A protein surface crowded with charges poses a double problem: a binder must cover the exposed nonpolar groups while accommodating the charged side chains around them. The response regulator inhibitor for the tor operon, from Enterobacteriaceae, presents such a site, with methionines and a tyrosine set among lysines, arginines and aspartates.

Target sequence: METMSTKQGRVNNDQLVDMKFITADSGMGDKWFYRLMSEGRFPRPIKLGRLSRWLAKDYYAWKDAQISNSAEEFEKRQREAFKRAEAKRSKHQKHVVGVA

Starting minibinder, 93 residues: SNLSPEEIAIVSDKFEIAIDIARTKLEFVEEDRAAAGPSGILPPELDRSYRRDLREYKSELEEMYEEHGQYYSEELISDYRQVISEIEEFLAQ

The predicted pose of the binder on its target:
Amino acid sequence: METMSTKQGRVNNDQLVDMKFITADSGMGDKWFYRLMSEGRFPRPIKLGRLSRWLAKDYYAWKDAQISNSAEEFEKRQREAFKRAEAKRSKHQKHVVGVA
Amino acid sequence: SNLSPEEIAIVSDKFEIAIDIARTKLEFVEEDRAAAGPSGILPPELDRSYRRDLREYKSELEEMYEEHGQYYSEELISDYRQVISEIEEFLAQ
């Protein structure tokens, strides 16, 4: 009834999550995250015996950072595309108007 | 030639990650079997995907062990042997 239901929101920051949770929440595969861990781009797990678990807050901090990085990269690509189009227009105009 | 202590740490870390990759996939298998009910029968496409992945991981682990096994700790080698055994058990089913 209420839109205030939090059953589908973020889990508590102090909770531990496993790789099944992370892959379901992110839409990315398990091997992808292990590759990121080997590159230092995703937090290493807490080992509970042979099991791997992550603090939810660390996972969400990573996720939030990816969202921010994606927005910045999009803007960067747009700036570079504009510069290339400007350079191309300049070169074309030089060939057409007045090569002397 | 012999690896330096720093190089041994690097290859041991990579081996540990490769073991964790395989353990995670085996954990997925067990969770999905439990979700499939009392029969434990996985959907065919999911089963084929798990088998493909676990064969790949087994091969990768065996290559790492062949190349650098002399440098790994006894504990790390024990983890490797256990995970290979678990993969082989699944593949035999």

All structures and binding outcomes here are predicted from modeled complexes rather than measured. Each candidate is built on the best design so far, called the baseline, and compared with it. Its replacements carry forward only if it ranks better.

## Candidate 1: I17Y, T24F

With I17Y and T24F in helix 1, the design ranks far worse. In the baseline, binder I17 rests against target Y34 and S38, while binder T24 touches target M19 and hydrogen-bonds to Y34. The candidate has no reliable modeled placement. Two aromatic rings may overcrowd this patch, but their effects cannot be separated.

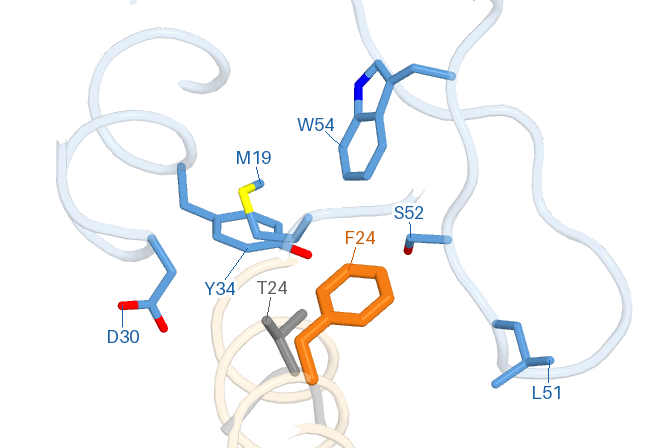
T24F overlaid on the baseline pose near target M19 and Y34, with the old side chain gray, the new one orange and target residues blue. Each close-up shows one of several predicted models, with close polar atoms joined by dashes; the text follows the consensus of the predictions, so the two can differ.

## Candidate 2: T24N

T24N alone is predicted to be deleterious. Threonine offers both a hydroxyl for target Y34 and a methyl group suited to the M19 and Y34 surface. Asparagine can hydrogen-bond but lacks that branched, partly nonpolar shape, a plausible cause given that no dependable complex emerges to inspect.

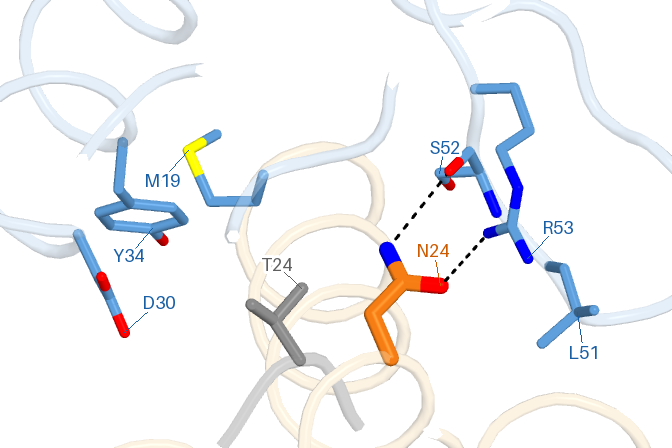
T24N beside target M19, Y34 and S52.

## Candidate 3: R23A, E27A, Y50I

The predicted effect of R23A, E27A and Y50I is strongly negative. In helix 1, binder R23 lies against target R50 despite their like charges, and binder E27 forms a salt bridge with target R53. Binder Y50, in helix 2, only grazes target K20. Alanine cannot keep the bridge, but the new arrangement is uncertain and any of the replacements could contribute.

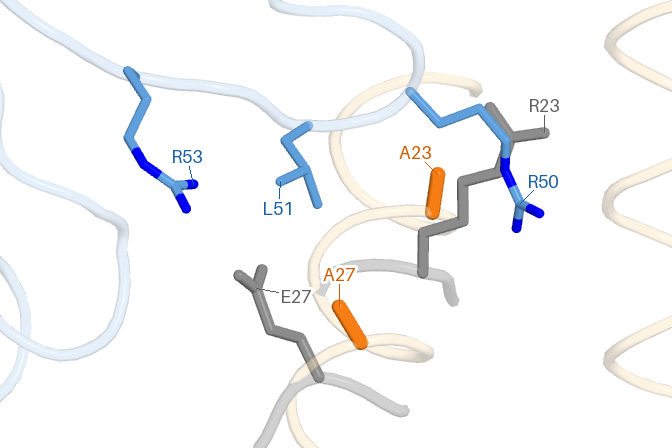
E27A and R23A near target R50, L51 and R53.

## Candidate 4: I17L, D20W

Combining I17L with D20W makes the design less likely to bind, by the model. Both original helix 1 residues contact target Y34, and binder D20 also pairs with target K47. Tryptophan trades that charge for bulk, while leucine moves a branch point. Either could spoil the fit, though the model settles on no clear pose.

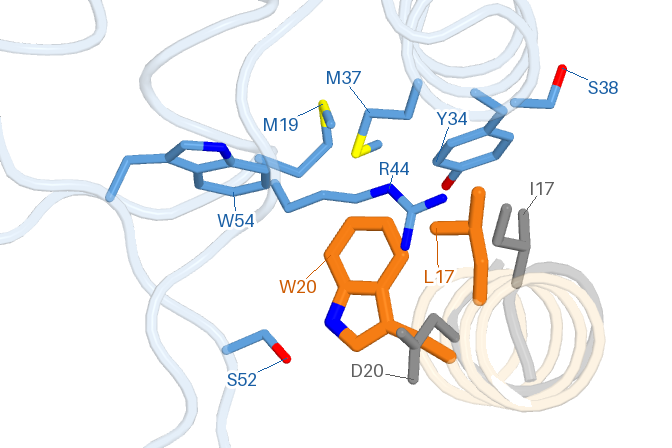
D20W and I17L near target Y34, M37 and S38.

## Candidate 5: Y50L

Y50L is predicted to be severely damaging. The binder tyrosine's marginal contact with target K20 does not explain this, and the candidate cannot be placed reliably. The ring may instead support the binder's own helical bundle.

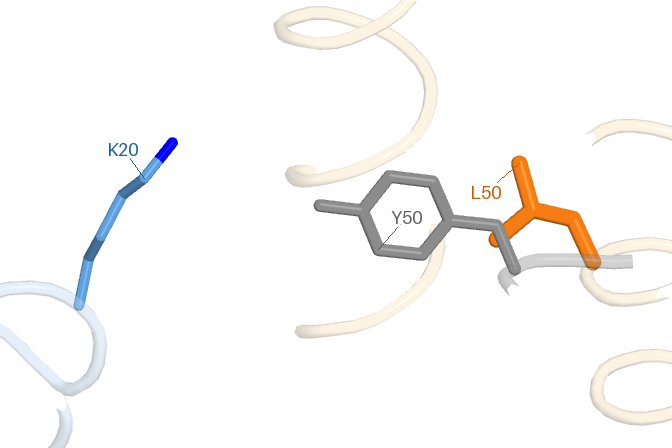
Y50L with target K20.

## Candidate 6: I21M, K25N, E31K

Together, I21M, K25N and E31K rank better, and all three helix 1 replacements enter the baseline. Binder M21 keeps isoleucine's contact with target Y34 and also reaches target K31. Binder N25 hydrogen-bonds to target D30, where lysine made a salt bridge. At binder position 31, a glutamate uncomfortably close to target D18 becomes a lysine that pairs with it. Binder I17 also gains contact with target M37. The charge reversal and broader packing are plausible contributors, but neither is isolated.

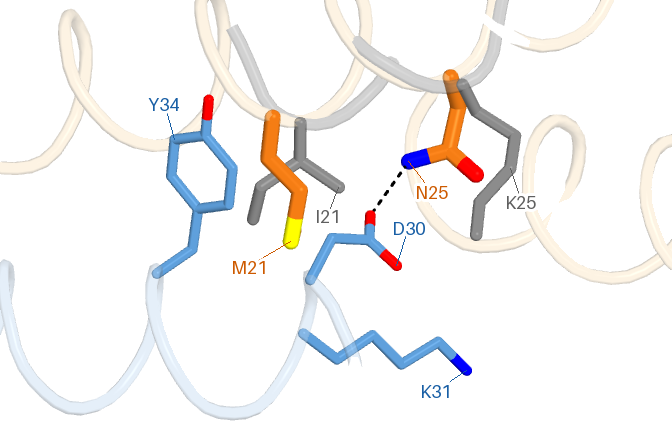
I21M and K25N beside target D30, K31 and Y34.

## Candidate 7: D13Q, R23V

D13Q with R23V is predicted to be beneficial, and both carry forward. In helix 1, Q13 gives up aspartate's salt bridge and scarcely reaches target R44. Binder V23 still leans on target R50, without the positive charge that arginine held near target K47. Relief of repulsion may outweigh the lost bridge, although the pair shares the credit.

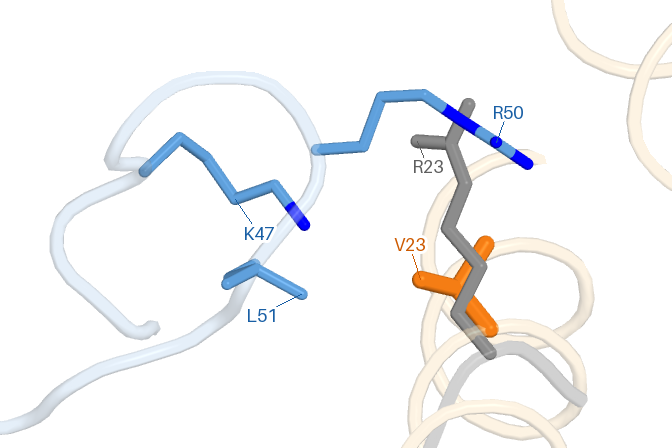
R23V near target K47, R50 and L51.

## Candidate 8: V23F

V23F is predicted to be neutral, so the baseline keeps valine. Both side chains lie against target R50, suggesting room for nonpolar groups of different sizes. Binder K14 loses its hydrogen bonds to target S38, and binder Q82 leaves target R50, at no evident net cost.

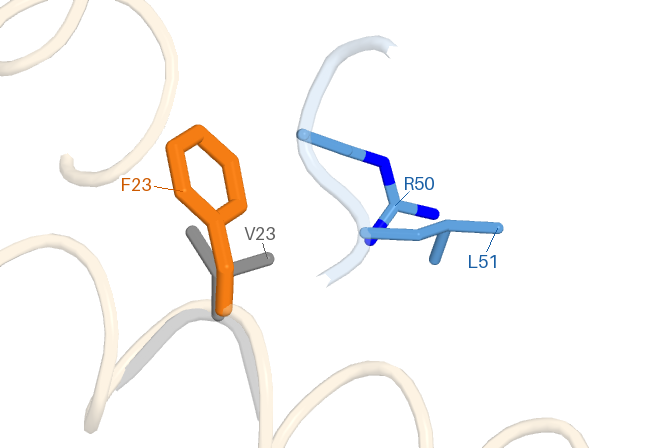
V23F beside target R50 and L51.

## Candidate 9: E16F, E56D, Q82H

The combination of E16F, E56D and Q82H, one in each helix, ranks far worse. In the baseline, binder E16 and E56 form salt bridges with target R44 and K31 respectively, and binder Q82 touches target R50. Removing one acid and shortening another may weaken charge pairing, but there is no trustworthy pose to confirm it.

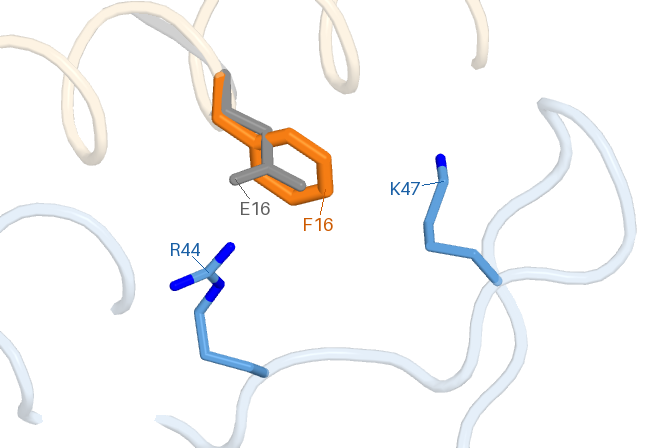
E16F overlaid on the baseline pose near target R44 and K47.

## Candidate 10: E86R

On its own, E86R has a strongly negative predicted effect. Binder E86 reaches from helix 3 to form a salt bridge with target R50, whereas arginine finds no lasting partner. The binder shifts, and its K14 loses the hydrogen bonds to target S38. Turning attraction into repulsion is the likely cause.

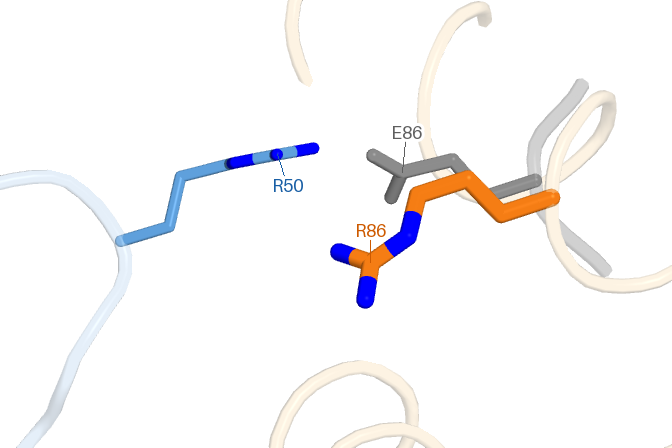
E86R with target R50.

## Candidate 11: M21Y, V23Q, V83Q

M21Y, V23Q and V83Q leave the design much less likely to bind, by the model. Binder Y21 keeps methionine's contacts and adds target D30. Binder Q23 and, from helix 3, Q83 both hydrogen-bond to target R50, and binder D20 gains bonds to target Y34 and S52. These added contacts do not explain the result. One possibility is that stripping water from polar groups costs more than their new bonds repay.

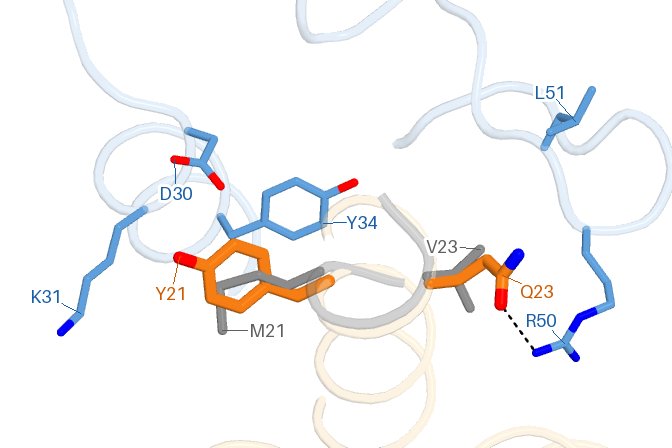
M21Y and V23Q near target D30, K31, Y34 and R50.

## Candidate 12: I17D, F28E

Introducing I17D and F28E is predicted to be highly deleterious. Binder D17 keeps contact with target Y34 and pairs with R44, but leaves M37 and S38. Further along helix 1, F28 covers target M19, K20 and D30; glutamate retains only K20, as a salt bridge, and sits near the like charge of target D18. New ion pairs appear to be poor substitutes for nonpolar coverage here.

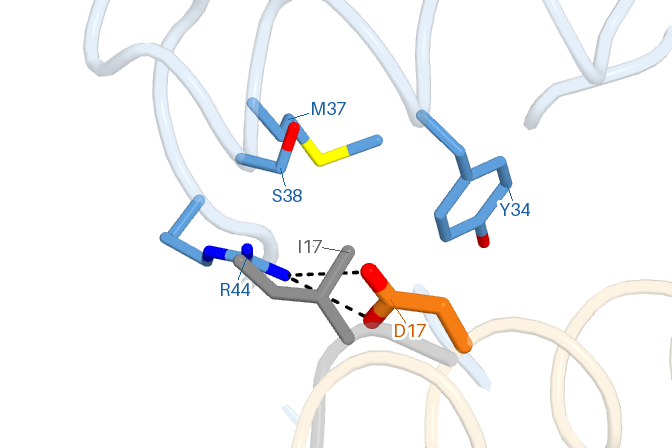
I17D among target Y34, M37, S38 and R44.

## Candidate 13: V23A, F28S

The candidate carrying V23A and F28S ranks far worse. Both side chains shrink, one facing target R50 and the other target M19, K20 and D30. Lost packing is a reasonable inference, although the new complex is too uncertain to interpret.

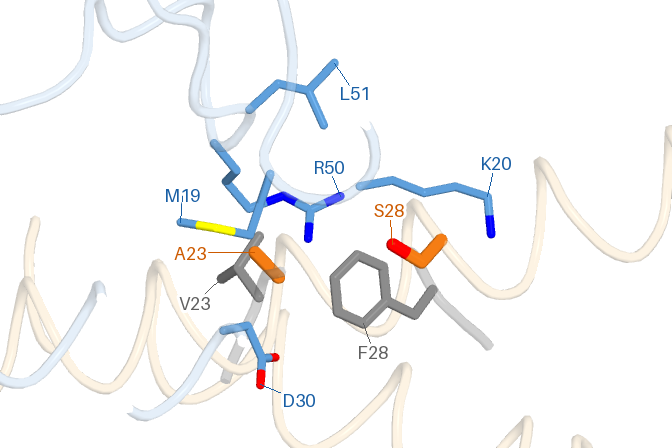
F28S and V23A near target M19, K20, D30 and R50.

## Candidate 14: E16K

E16K alone is predicted to be very damaging. The binder's salt bridge to target R44 disappears, and lysine makes no stable contact in return. Binder I17 also loses touch with R44, and binder K14 with target S38. A positive charge is probably unwelcome beside this basic patch.

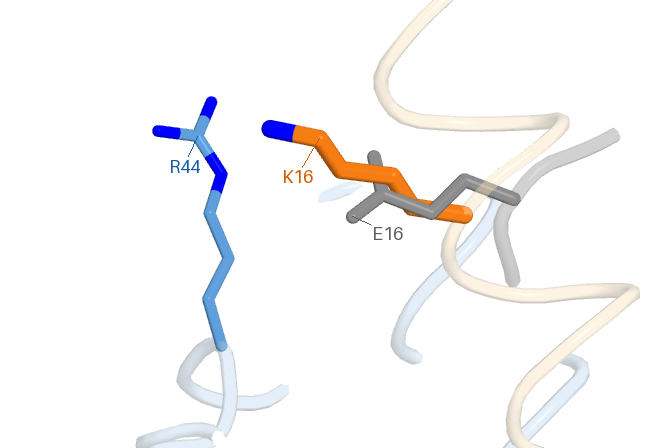
E16K with target R44.

## Candidate 15: F28N, K31H

For F28N with K31H, the predicted effect is negative. Binder N28 touches target K20 but no longer M19 or D30. Binder H31 also settles against K20, giving up lysine's salt bridge to target D18. Either loss could account for the decline.

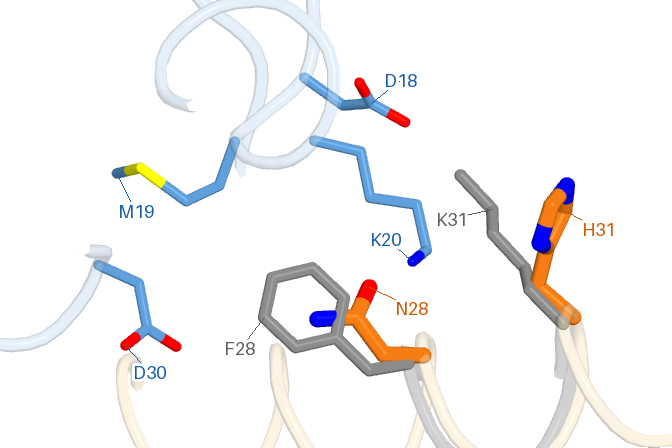
Binder F28N and K31H near target D18, M19, K20 and D30.

## Candidate 16: E16W, N25Q, Y50K

E16W, N25Q and Y50K together rank worse. Binder W16 exchanges a salt bridge with target R44 for packing against R44 and P45, while binder Q25 preserves the hydrogen bond to target D30. Binder K50 has no persistent target partner. Losing the acid or the tyrosine may matter most, since single replacements at those positions also rank poorly.

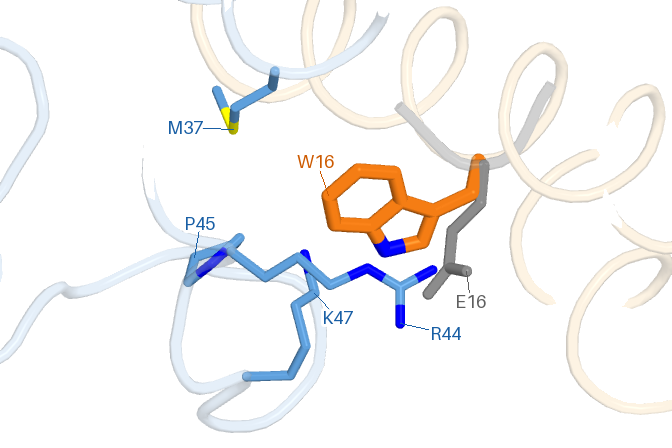
E16W near target M37, R44, P45 and K47.

## Candidate 17: I17A, E86R

Pairing I17A with E86R is predicted to be strongly deleterious. Alanine removes most of a side chain that touches target Y34, M37, S38 and R44, and arginine replaces the acidic partner of target R50. No convincing pose results. Because E86R alone already ranks far worse, the cost of I17A remains unknown.

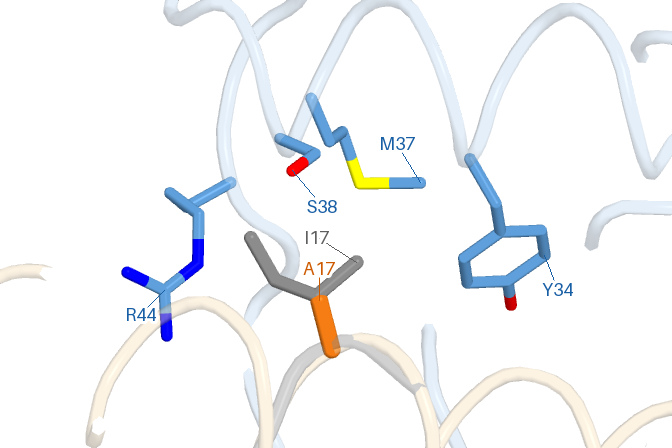
I17A overlaid on the baseline pose near target Y34, M37, S38 and R44.

## Candidate 18: N25K

N25K is predicted to be advantageous and joins the baseline. Restoring the starting lysine turns a hydrogen bond with target D30 into a salt bridge, and binder E60 regains its pairing with target K31. This apparently outweighs the lost links from binder K14 to target S38 and from binder E16 to target R44. It also suggests that candidate 6 improves despite K25N.

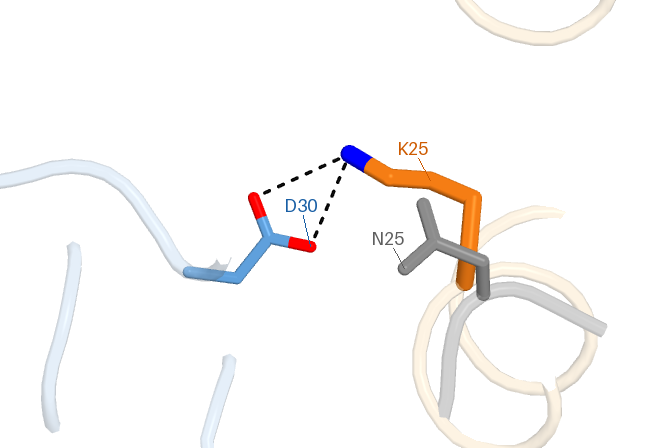
N25K with target D30.

## The resulting design

Candidate 18 is the overall best and ranks far better than the start, from which it differs by D13Q, I21M, R23V and E31K.

Final sequence: SNLSPEEIAIVSQKFEIAIDMAVTKLEFVEKDRAAAGPSGILPPELDRSYRRDLREYKSELEEMYEEHGQYYSEELISDYRQVISEIEEFLAQ

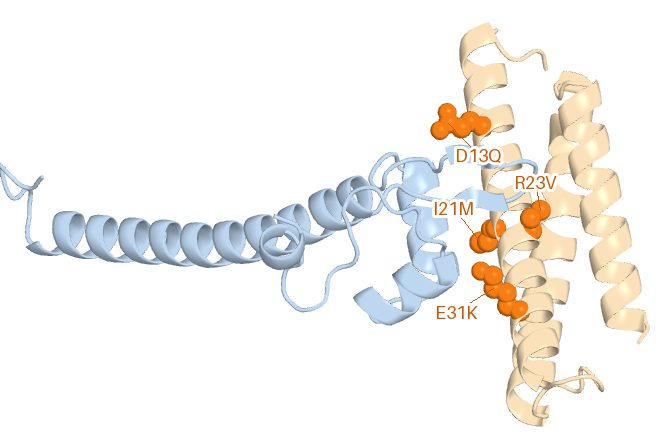
The final complex, with the target pale blue, the binder pale orange and side chains that differ from the start as orange spheres.

## What this target wants from a binder

The predictions favor a largely nonpolar stripe along helix 1. Binder I17 and M21 meet target Y34, binder T24 supplies a compact hydrogen-bonding partner for it, and binder F28 covers target M19 and K20. Valine or phenylalanine suits binder position 23, against target R50.

Around that stripe, they favor complementary charges. Binder K25 and K31 face target D30 and D18, while binder D20, E27, D32 and E86 face target K47, R53, K20 and R50 respectively. Binder E56 and E60 share target K31. Of these pairings, only those at binder positions 25 and 86 are tested singly.

The predictions argue against positive charge at binder positions 16 and 86, asparagine at 24, and replacing Y50, despite its faint target contact. Combined replacements also caution against small or polar residues at 17 and 28, and against accepting extra hydrogen bonds as evidence of a better design.